# Editing a minibinder against adenylate kinase from Nitrososphaeria

Target sequence (possibly one domain of the enzyme): MTKRVIIVGIPGVGKSTVIADVHDQLSERGIDTKMAEFGKIMFDQAKLMSINNRDQLRKLSIEQQKTLQEMTANMINSFGNDVVLIDTHLLISTDNGFYPGMPIKLLNIINPTHLILITATAQEIQSRRENDNSRQRDLFSIDRIERDLRLSESMISTSSIITGCPFYIIQNSTNQIQGATNAICKIILGK

Starting binder, 65 residues: DDDFYIESFFHSSNDLLDDEDAFDPDDVEWLIEWLRANTGSYPPRLRRQARRLLRKLIRARRRRQ

Predicted complex (target, then binder):
Amino acid sequence: MTKRVIIVGIPGVGKSTVIADVHDQLSERGIDTKMAEFGKIMFDQAKLMSINNRDQLRKLSIEQQKTLQEMTANMINSFGNDVVLIDTHLLISTDNGFYPGMPIKLLNIINPTHLILITATAQEIQSRRENDNSRQRDLFSIDRIERDLRLSESMISTSSIITGCPFYIIQNSTNQIQGATNAICKIILGK
Amino acid sequence: DDDFYIESFFHSSNDLLDDEDAFDPDDVEWLIEWLRANTGSYPPRLRRQARRLLRKLIRARRRRQ
């Protein structure tokens, strides 16, 4: 019985590090654990489609993108590991508003068993983004970070309603190394 | 609704560029070719986003060559 664990968090919460640590701890316990990065799997599928069906991929239509993402969700659902850690996002911020990262159809295809939102304080997130030279504007927007945190909580709660699976909000504090990792492993291990 | 799938694709592409372990020069080259072939088919708003992503990819290709 595969546990399909969706793990999300806005940029700056340390999601990638926590997922890697959870993977390593579960693997050390002999639990067959797979990391499934939705974006990377989608890219690999798109490349295979390009090789095998050149004419269809010359048209980057909305229907082809929808098919690609549904195929990706189906592949993730098909993994037979003990645990699948699904690295994705529930919220996409754009200049013209917000989109769900996992709309109802993709969530239903994945059929997750757990929904985990990783958070941090707005100050911790801003500090971590300051060390990223690529986005200077993020440095001045504590209010924006707090809004995005609240929206992410709303999105994971809604996803729990849609899927019927439990959701968890785990704070990744800078001064509690391994705290989020340990909490997530405990959740996955059933108790 | 339909714009979501294109926005999601662009978001995932940007995430891959930011992840050192996920970055593959062949992935970057493939995505450049795909965007060049297809940007004209997008609505104007998505075309602007596609062009910004394309410029980011070209810079990334140069830095990793």
């Amino acid at each position: 019985m595969t546990k399909r664990v969706i793990i999300v968090g806005i940029p700056g919460v340390g999601k990638s590090t926590v997922i890697a640590d959870v993977h390593d701890q579960l693997s050390e316990r002999g639990i067959d654990t797979k990391m499934a990065e939705f974006g990377k799997i989608m890219f690999d599928q798109a490349k295979l489609m390009s090789i095998n069906n050149r004419d269809q991929l010359r048209k980057l239509s909305i229907e082809q993108q929808k098919t690609l993402q549904e195929m990706t969700a189906n592949m993730i659902n098909s993994f037979g590991n003990d645990v699948v850690l699904i690295d994705t996002h529930l919220l996409i911020s754009t200049d013209n508003g917000f989109y769900p990262g996992m709309p109802i159809k993709l969530l239903n295809i994945i059929n997750p068993t757990h929904l985990i939102l990783i958070t941090a304080t707005a100050q911790e997130i801003q500090s971590r983004r300051e060390n990223d030279n690529s986005r200077q504007r993020d440095l001045f927007s504590i209010d924006r970070i707090e809004r995005d945190l609240r929206l992410s909580e709303s999105m994971i709660s809604t996803s729990s309603i849609i899927t019927g699976c439990p959701f968890y909000i785990i704070q990744n504090s800078t001064n509690q190394i391994q705290g989020a990792t340990n909490a997530i492993c405990k959740i996955i291990l059933g108790k | 609704d339909d714009d979501f799938y294109i926005e999601s694709f662009f978001h995932s592409s940007n995430d891959l560029l930011d992840d050192e372990d996920a970055f593959d020069p062949d992935d970057v080259e493939w995505l450049i070719e795909w965007l060049r072939a297809n940007t004209g088919s997008y609505p104007p708003r998505l075309r602007r986003q596609a062009r910004r992503l394309l410029r980011k990819l070209i810079r990334a290709r140069r830095r990793r060559q």

The site on the target includes a helical face bearing Met42, Phe43, Lys40 and Lys47, a neighbouring helix with Ile62, Gln65 and Gln69, and a patch around His89, Ile92 and Tyr99. The binder starts with its first two helices against this surface. All structures and effects on binding described here are computed, and none is measured. Each trial edits the current lead, initially the starting binder, and is compared with it.

## Trial 1: Ser13 to Gly

Under Ser13 to Gly, predicted affinity for the target goes up. Both residues only graze target Phe43 from the first helix, so local contacts do not explain the gain. Elsewhere, binder Asp15 meets target His89 and binder Asp19 hydrogen-bonds to target Ser16, while binder Ile6 leaves target Gln65. The variant becomes the current lead.

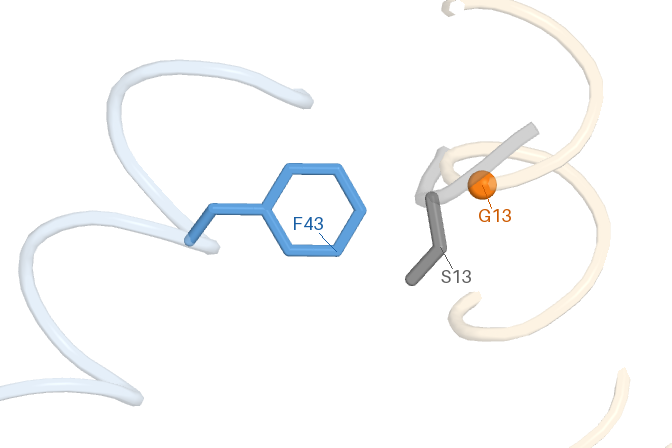
Ser13 to Gly beside target Phe43, with the old side chain in gray, the new one in orange and target residues in blue. Each close-up shows one of several predicted models, with close polar atoms joined by dashes; the text follows the consensus of the predictions, so the two can differ.

## Trial 2: Phe4 to Tyr, Phe9 to Met, Ser12 to His

With Phe4 to Tyr, Phe9 to Met and Ser12 to His, modelled binding improves. Tyr4 keeps a ring against target Tyr99 and Pro103, trading other packing for hydrogen bonds to target Gln69 and the Gly101 backbone. Met9 retains target Met42 and Phe43 but gives up Gln65 and Leu68. Ser12 touched only target Phe43, whereas the larger His12 also reaches Gly39 and Met42. Added polar bonds and broader coverage may both help, though no edit is isolated. All three are carried forward.

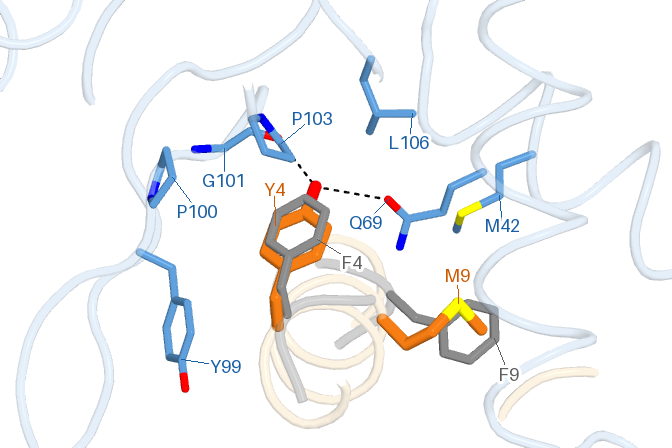
Phe4 to Tyr and Phe9 to Met, with target Met42, Gln69, Tyr99, Gly101 and Pro103.

## Trial 3: Met9 to Gln, Leu31 to Phe, Arg52 to Ala

As long as Met9 to Gln, Leu31 to Phe and Arg52 to Ala are included, the binder is expected to fall far short of the current lead. Gln9 leaves target Phe43 and hydrogen-bonds to the Gln65 backbone, while Phe31 meets target Phe43 just as leucine did. Ala52, in the third helix, loses the salt bridge to target Asp95. That loss, or a polar amide beside target Met42, could be responsible. None of the edits is kept.

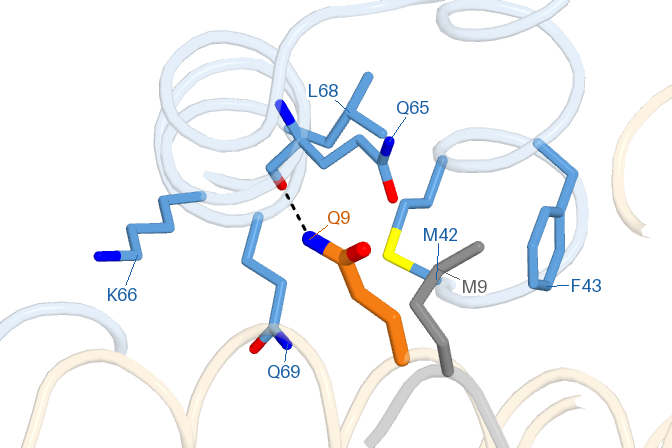
Met9 to Gln, with target Met42, Phe43, Gln65 and Gln69.

## Trial 4: Glu33 to Ile, Gln49 to Tyr, Lys56 to Gln

The variant with Glu33 to Ile, Gln49 to Tyr and Lys56 to Gln is predicted to bind far worse. It has no reliable placement on the target. Previously, Glu33 and Lys56 had no stable target partner and Gln49 only brushed target Asp95, so their contacts offer no explanation. The current lead stands.

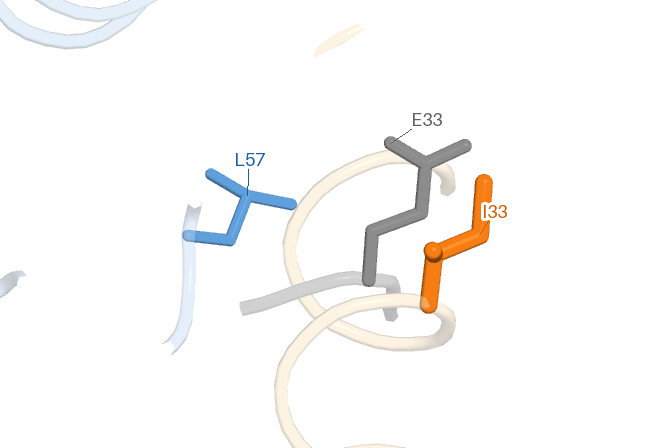
Glu33 to Ile near target Leu57, with the variant laid onto the earlier design's pose.

## Trial 5: Ser8 to His, Arg45 to Leu

Under Ser8 to His and Arg45 to Leu, computed affinity rises. His8 preserves serine's hydrogen bond to target Gln69 and adds packing against target Phe38, Met42 and Ile92. A ring that can also hydrogen-bond plausibly suits this largely nonpolar pocket with a polar edge. Leu45, in the third helix, makes less contact with target Asn96 than arginine did. The contacts point to His8, but the edits are not tested apart. Both enter the current lead.

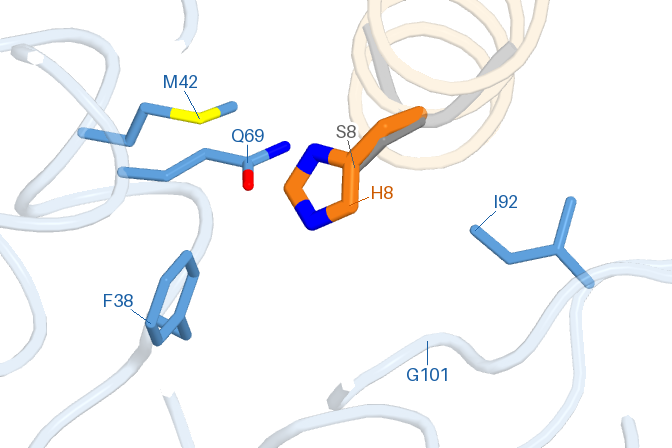
Ser8 to His, with target Phe38, Met42, Gln69 and Ile92.

## Trial 6: Trp30 to Ala, Arg52 to Gln

With Trp30 to Ala and Arg52 to Gln, predicted binding suffers badly, and no dependable pose emerges. In the current lead, Trp30 extends from the second helix across target Phe43, Ala46, Lys47 and Leu60 and hydrogen-bonds to Ser50. Alanine's methyl group cannot cover that area, and neutral Gln52 cannot form a salt bridge with target Asp95. Either loss may matter, and both edits are dropped.

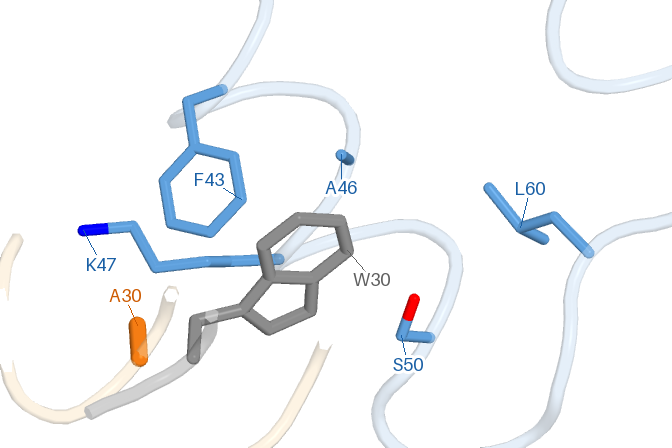
Trp30 to Ala, with target Phe43, Ala46, Lys47, Ser50 and Leu60.

## Trial 7: Tyr5 to Phe

With Tyr5 to Phe, the binder is expected to underperform the current lead by a wide margin. Phe5 stays against target Lys66 and Gln69 and gains a backbone hydrogen bond to the latter, but leaves Ile62 and Gln65. Binder Tyr4 also loses target Gln69. This lone edit removes only a hydroxyl, which may suit the polar surroundings, although it shows no hydrogen bond to the target that would explain so large an effect. Tyr5 stays.

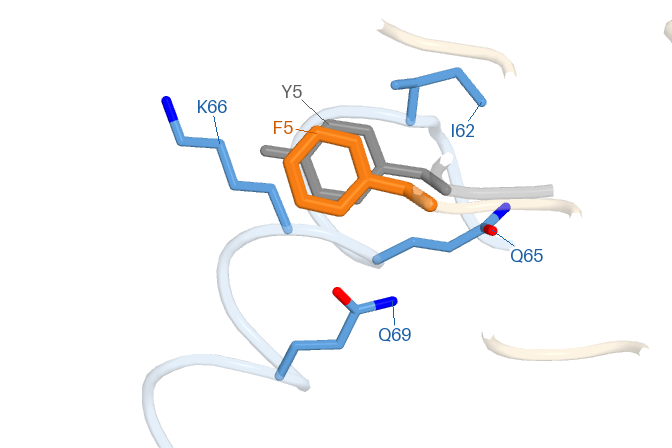
Tyr5 to Phe, with target Ile62, Gln65, Lys66 and Gln69.

## Trial 8: His8 to Glu, Asn38 to Phe

The variant with His8 to Glu and Asn38 to Phe binds far worse in the prediction. Its position on the target is uncertain, so only the old contacts can be read. Glu8 would bring a charge into the pocket of target Phe38, Met42 and Ile92. At the end of the second helix, the binder's new phenylalanine lacks the amide with which Asn38 bonds to the target Arg58 backbone. Either could be costly, and neither is kept.

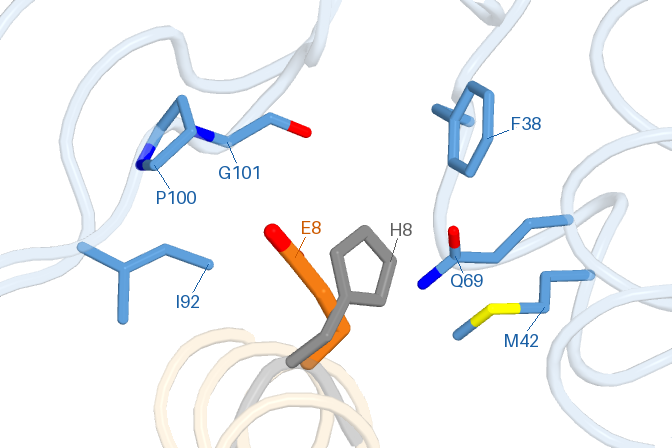
His8 to Glu near target Phe38, Met42, Gln69 and Ile92, with the variant laid onto the earlier design's pose.

## Trial 9: His8 to Phe, His11 to Tyr

Under His8 to Phe and His11 to Tyr, predicted affinity goes down. Phe8 packs more widely, reaching target Gly101 and Leu106, but cannot hydrogen-bond to Gln69. Tyr11 still rests on target His89 and Ile92, yet loses the hydrogen bond to His89. Extra nonpolar contact apparently fails to compensate for the lost polar pairings. Both histidines remain.

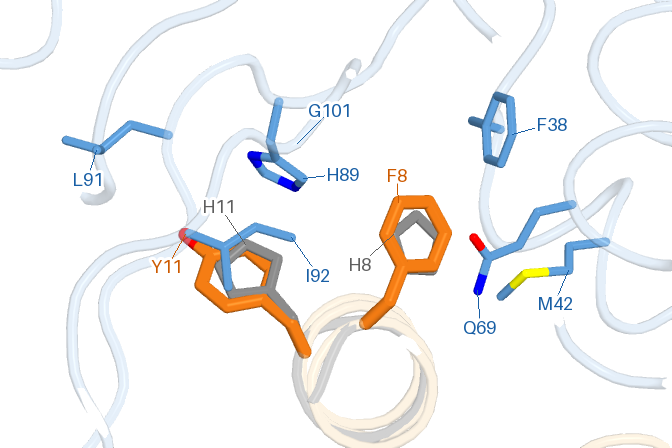
His8 to Phe and His11 to Tyr, with target Phe38, Met42, Gln69, His89 and Ile92.

## Trial 10: Glu7 to Thr, Asn38 to Thr

With Glu7 to Thr and Asn38 to Thr, modelled binding suffers. Position 7 exchanges target Thr94 for Tyr99. Thr38 loses both the bond to the target Arg58 backbone and the contact with Lys59, perhaps because its short, branched side chain cannot reach that loop. The current lead is unchanged.

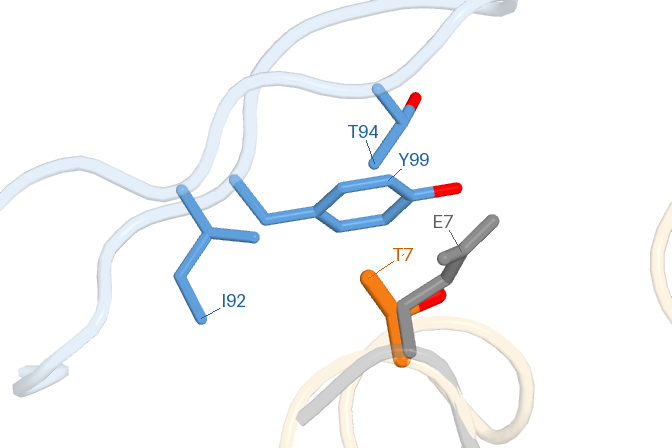
Glu7 to Thr, with target Ile92, Thr94 and Tyr99.

## Trial 11: Asp3 to Asn, Met9 to Leu

With Asp3 to Asn and Met9 to Leu, the binder is predicted to underperform the current lead. Asn3, near the N-terminus, loses a marginal contact with target Tyr99, and Leu9 meets target Met42 as methionine did. Farther away, binder Tyr5, Trp30 and Asn38 lose their contacts with target Ile62, Leu60 and Arg58, respectively. Branched leucine may seat the helix differently, but the cause is unresolved. Neither edit is retained.

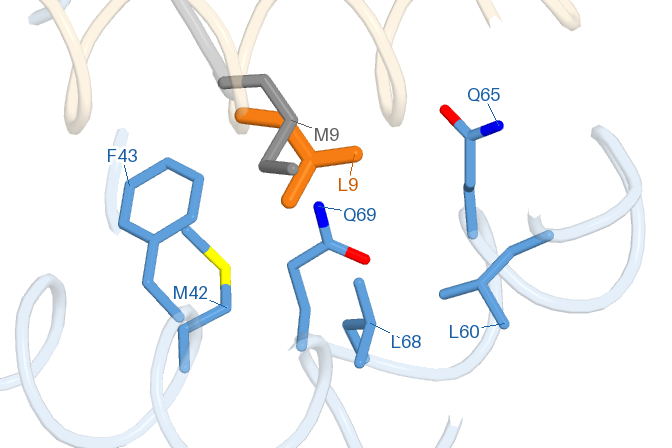
Met9 to Leu, with target Met42, Phe43, Gln65 and Leu68.

## Trial 12: Asp2 to Ser, Leu17 to Lys

The variant with Asp2 to Ser and Leu17 to Lys is expected to bind far worse. No trustworthy arrangement of the complex results. Asp2 previously lay against target Ile62, and Leu17 had no lasting target contact, which explains little. Leu17 might instead support the binder's own fold. Both edits are discarded.

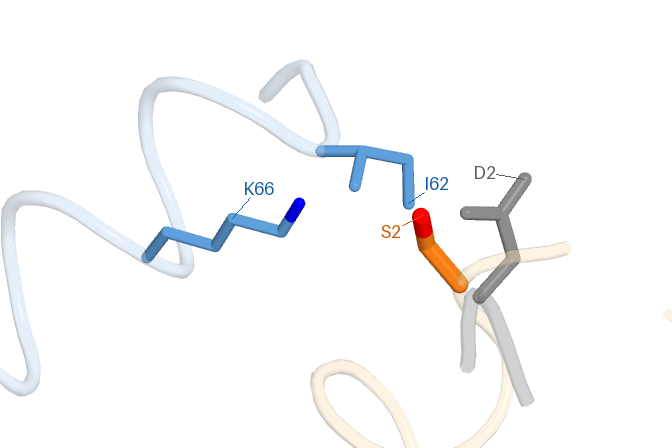
Asp2 to Ser, with target Ile62 and Lys66.

## Trial 13: Asp27 to Gln, Arg59 to Phe

Under Asp27 to Gln and Arg59 to Phe, computed affinity falls. Asp27, in the second helix, forms salt bridges with target Lys40 and Lys47, despite lying near the like-charged Asp44. Gln27 replaces these with hydrogen bonds to target Asp44 and the Lys40 backbone. Phe59 loses arginine's hydrogen bond to target Gln136. New salt bridges from binder Asp26 and Arg52 appear insufficient to offset these changes. The current lead stands.

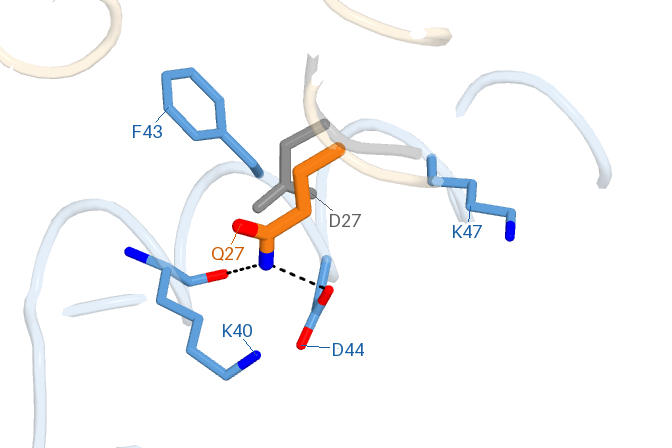
Asp27 to Gln, with target Lys40, Phe43, Asp44 and Lys47.

## Trial 14: Gly13 to Phe, Asn38 to Glu

With Gly13 to Phe and Asn38 to Glu, predicted binding improves. Phe13 packs against target Met42 and Phe43, nonpolar surface that glycine left largely uncovered, so the earlier gain with glycine evidently reflects no need for a small residue. Glu38 keeps target Lys59 and exchanges the Arg58 backbone bond for hydrogen bonds to Gln65 and the Leu60 backbone. The pose shifts, and binder Tyr4 leaves target Gln69, so that contact seems dispensable. Either edit may contribute, and both enter the current lead.

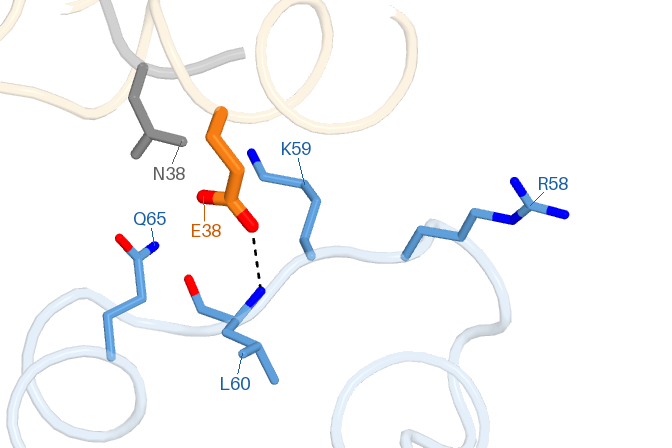
Asn38 to Glu, with target Arg58, Lys59, Leu60 and Gln65.

## Trial 15: Tyr5 to Pro, His12 to Gln, Tyr42 to Arg

With Tyr5 to Pro, His12 to Gln and Tyr42 to Arg, the binder is expected to fall far below the current lead, and its pose cannot be established. Proline removes the ring lying on target Lys66 and Gln69 and may distort the first helix. Position 12 gives up a ring that met target Phe38, Gly39, Met42 and His89. Binder Tyr42, in a loop, had packed on target Ile62 and hydrogen-bonded to Gln65. These effects cannot be separated, and no edit is kept.

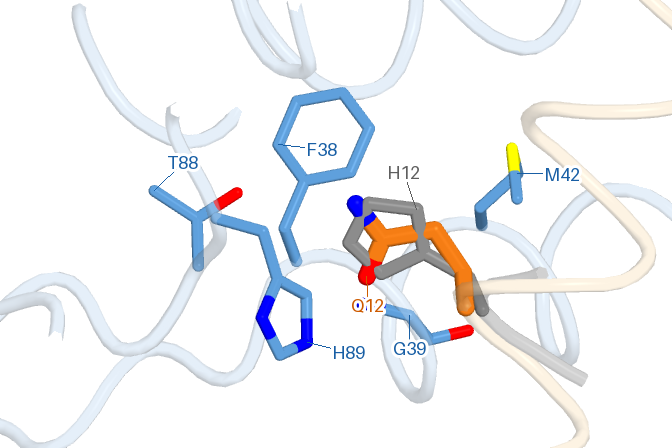
His12 to Gln, with target Phe38, Gly39, Met42, Thr88 and His89.

## The resulting design

The best design overall comes from trial 14. It differs from the start by Phe4 to Tyr, Ser8 to His, Phe9 to Met, Ser12 to His, Ser13 to Phe, Asn38 to Glu and Arg45 to Leu. It is predicted to bind far better than the starting binder, with a confidently modelled interface.

Final sequence: DDDYYIEHMFHHFNDLLDDEDAFDPDDVEWLIEWLRAETGSYPPLLRRQARRLLRKLIRARRRRQ

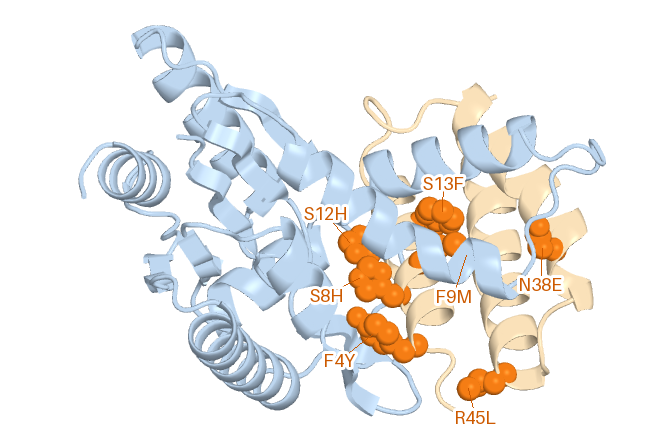
The whole final complex, with the target in pale blue, the binder in pale orange and side chains that differ from the start as orange spheres.

## What this target wants from a binder

The predictions favor covering target Met42 and Phe43 with nonpolar side chains, supplied by binder Met9, Phe13, Leu16, Trp30 and Leu31. Around that core they favor rings that can hydrogen-bond: binder Tyr4 by target Tyr99, Tyr5 by Lys66 and Gln69, His8 by Phe38 and Ile92, His11 and His12 by His89, and Tyr42 by Gln65. At the edges, they favor an acid at binder position 27 for target Lys40 and Lys47, a hydrogen-bonding side chain such as glutamate at 38 for the target Lys59 loop, and arginine at 52 for target Asp95.

The clearest edit to avoid is removal of the binder's Tyr5 hydroxyl, which is unfavorable on its own. From combined edits, the predictions also argue against shrinking Trp30, placing an acid or a purely nonpolar ring at position 8, replacing Met9 with glutamine or leucine, and neutralizing Asp27 or Arg52. Binder residues with little target contact should not be assumed free to change.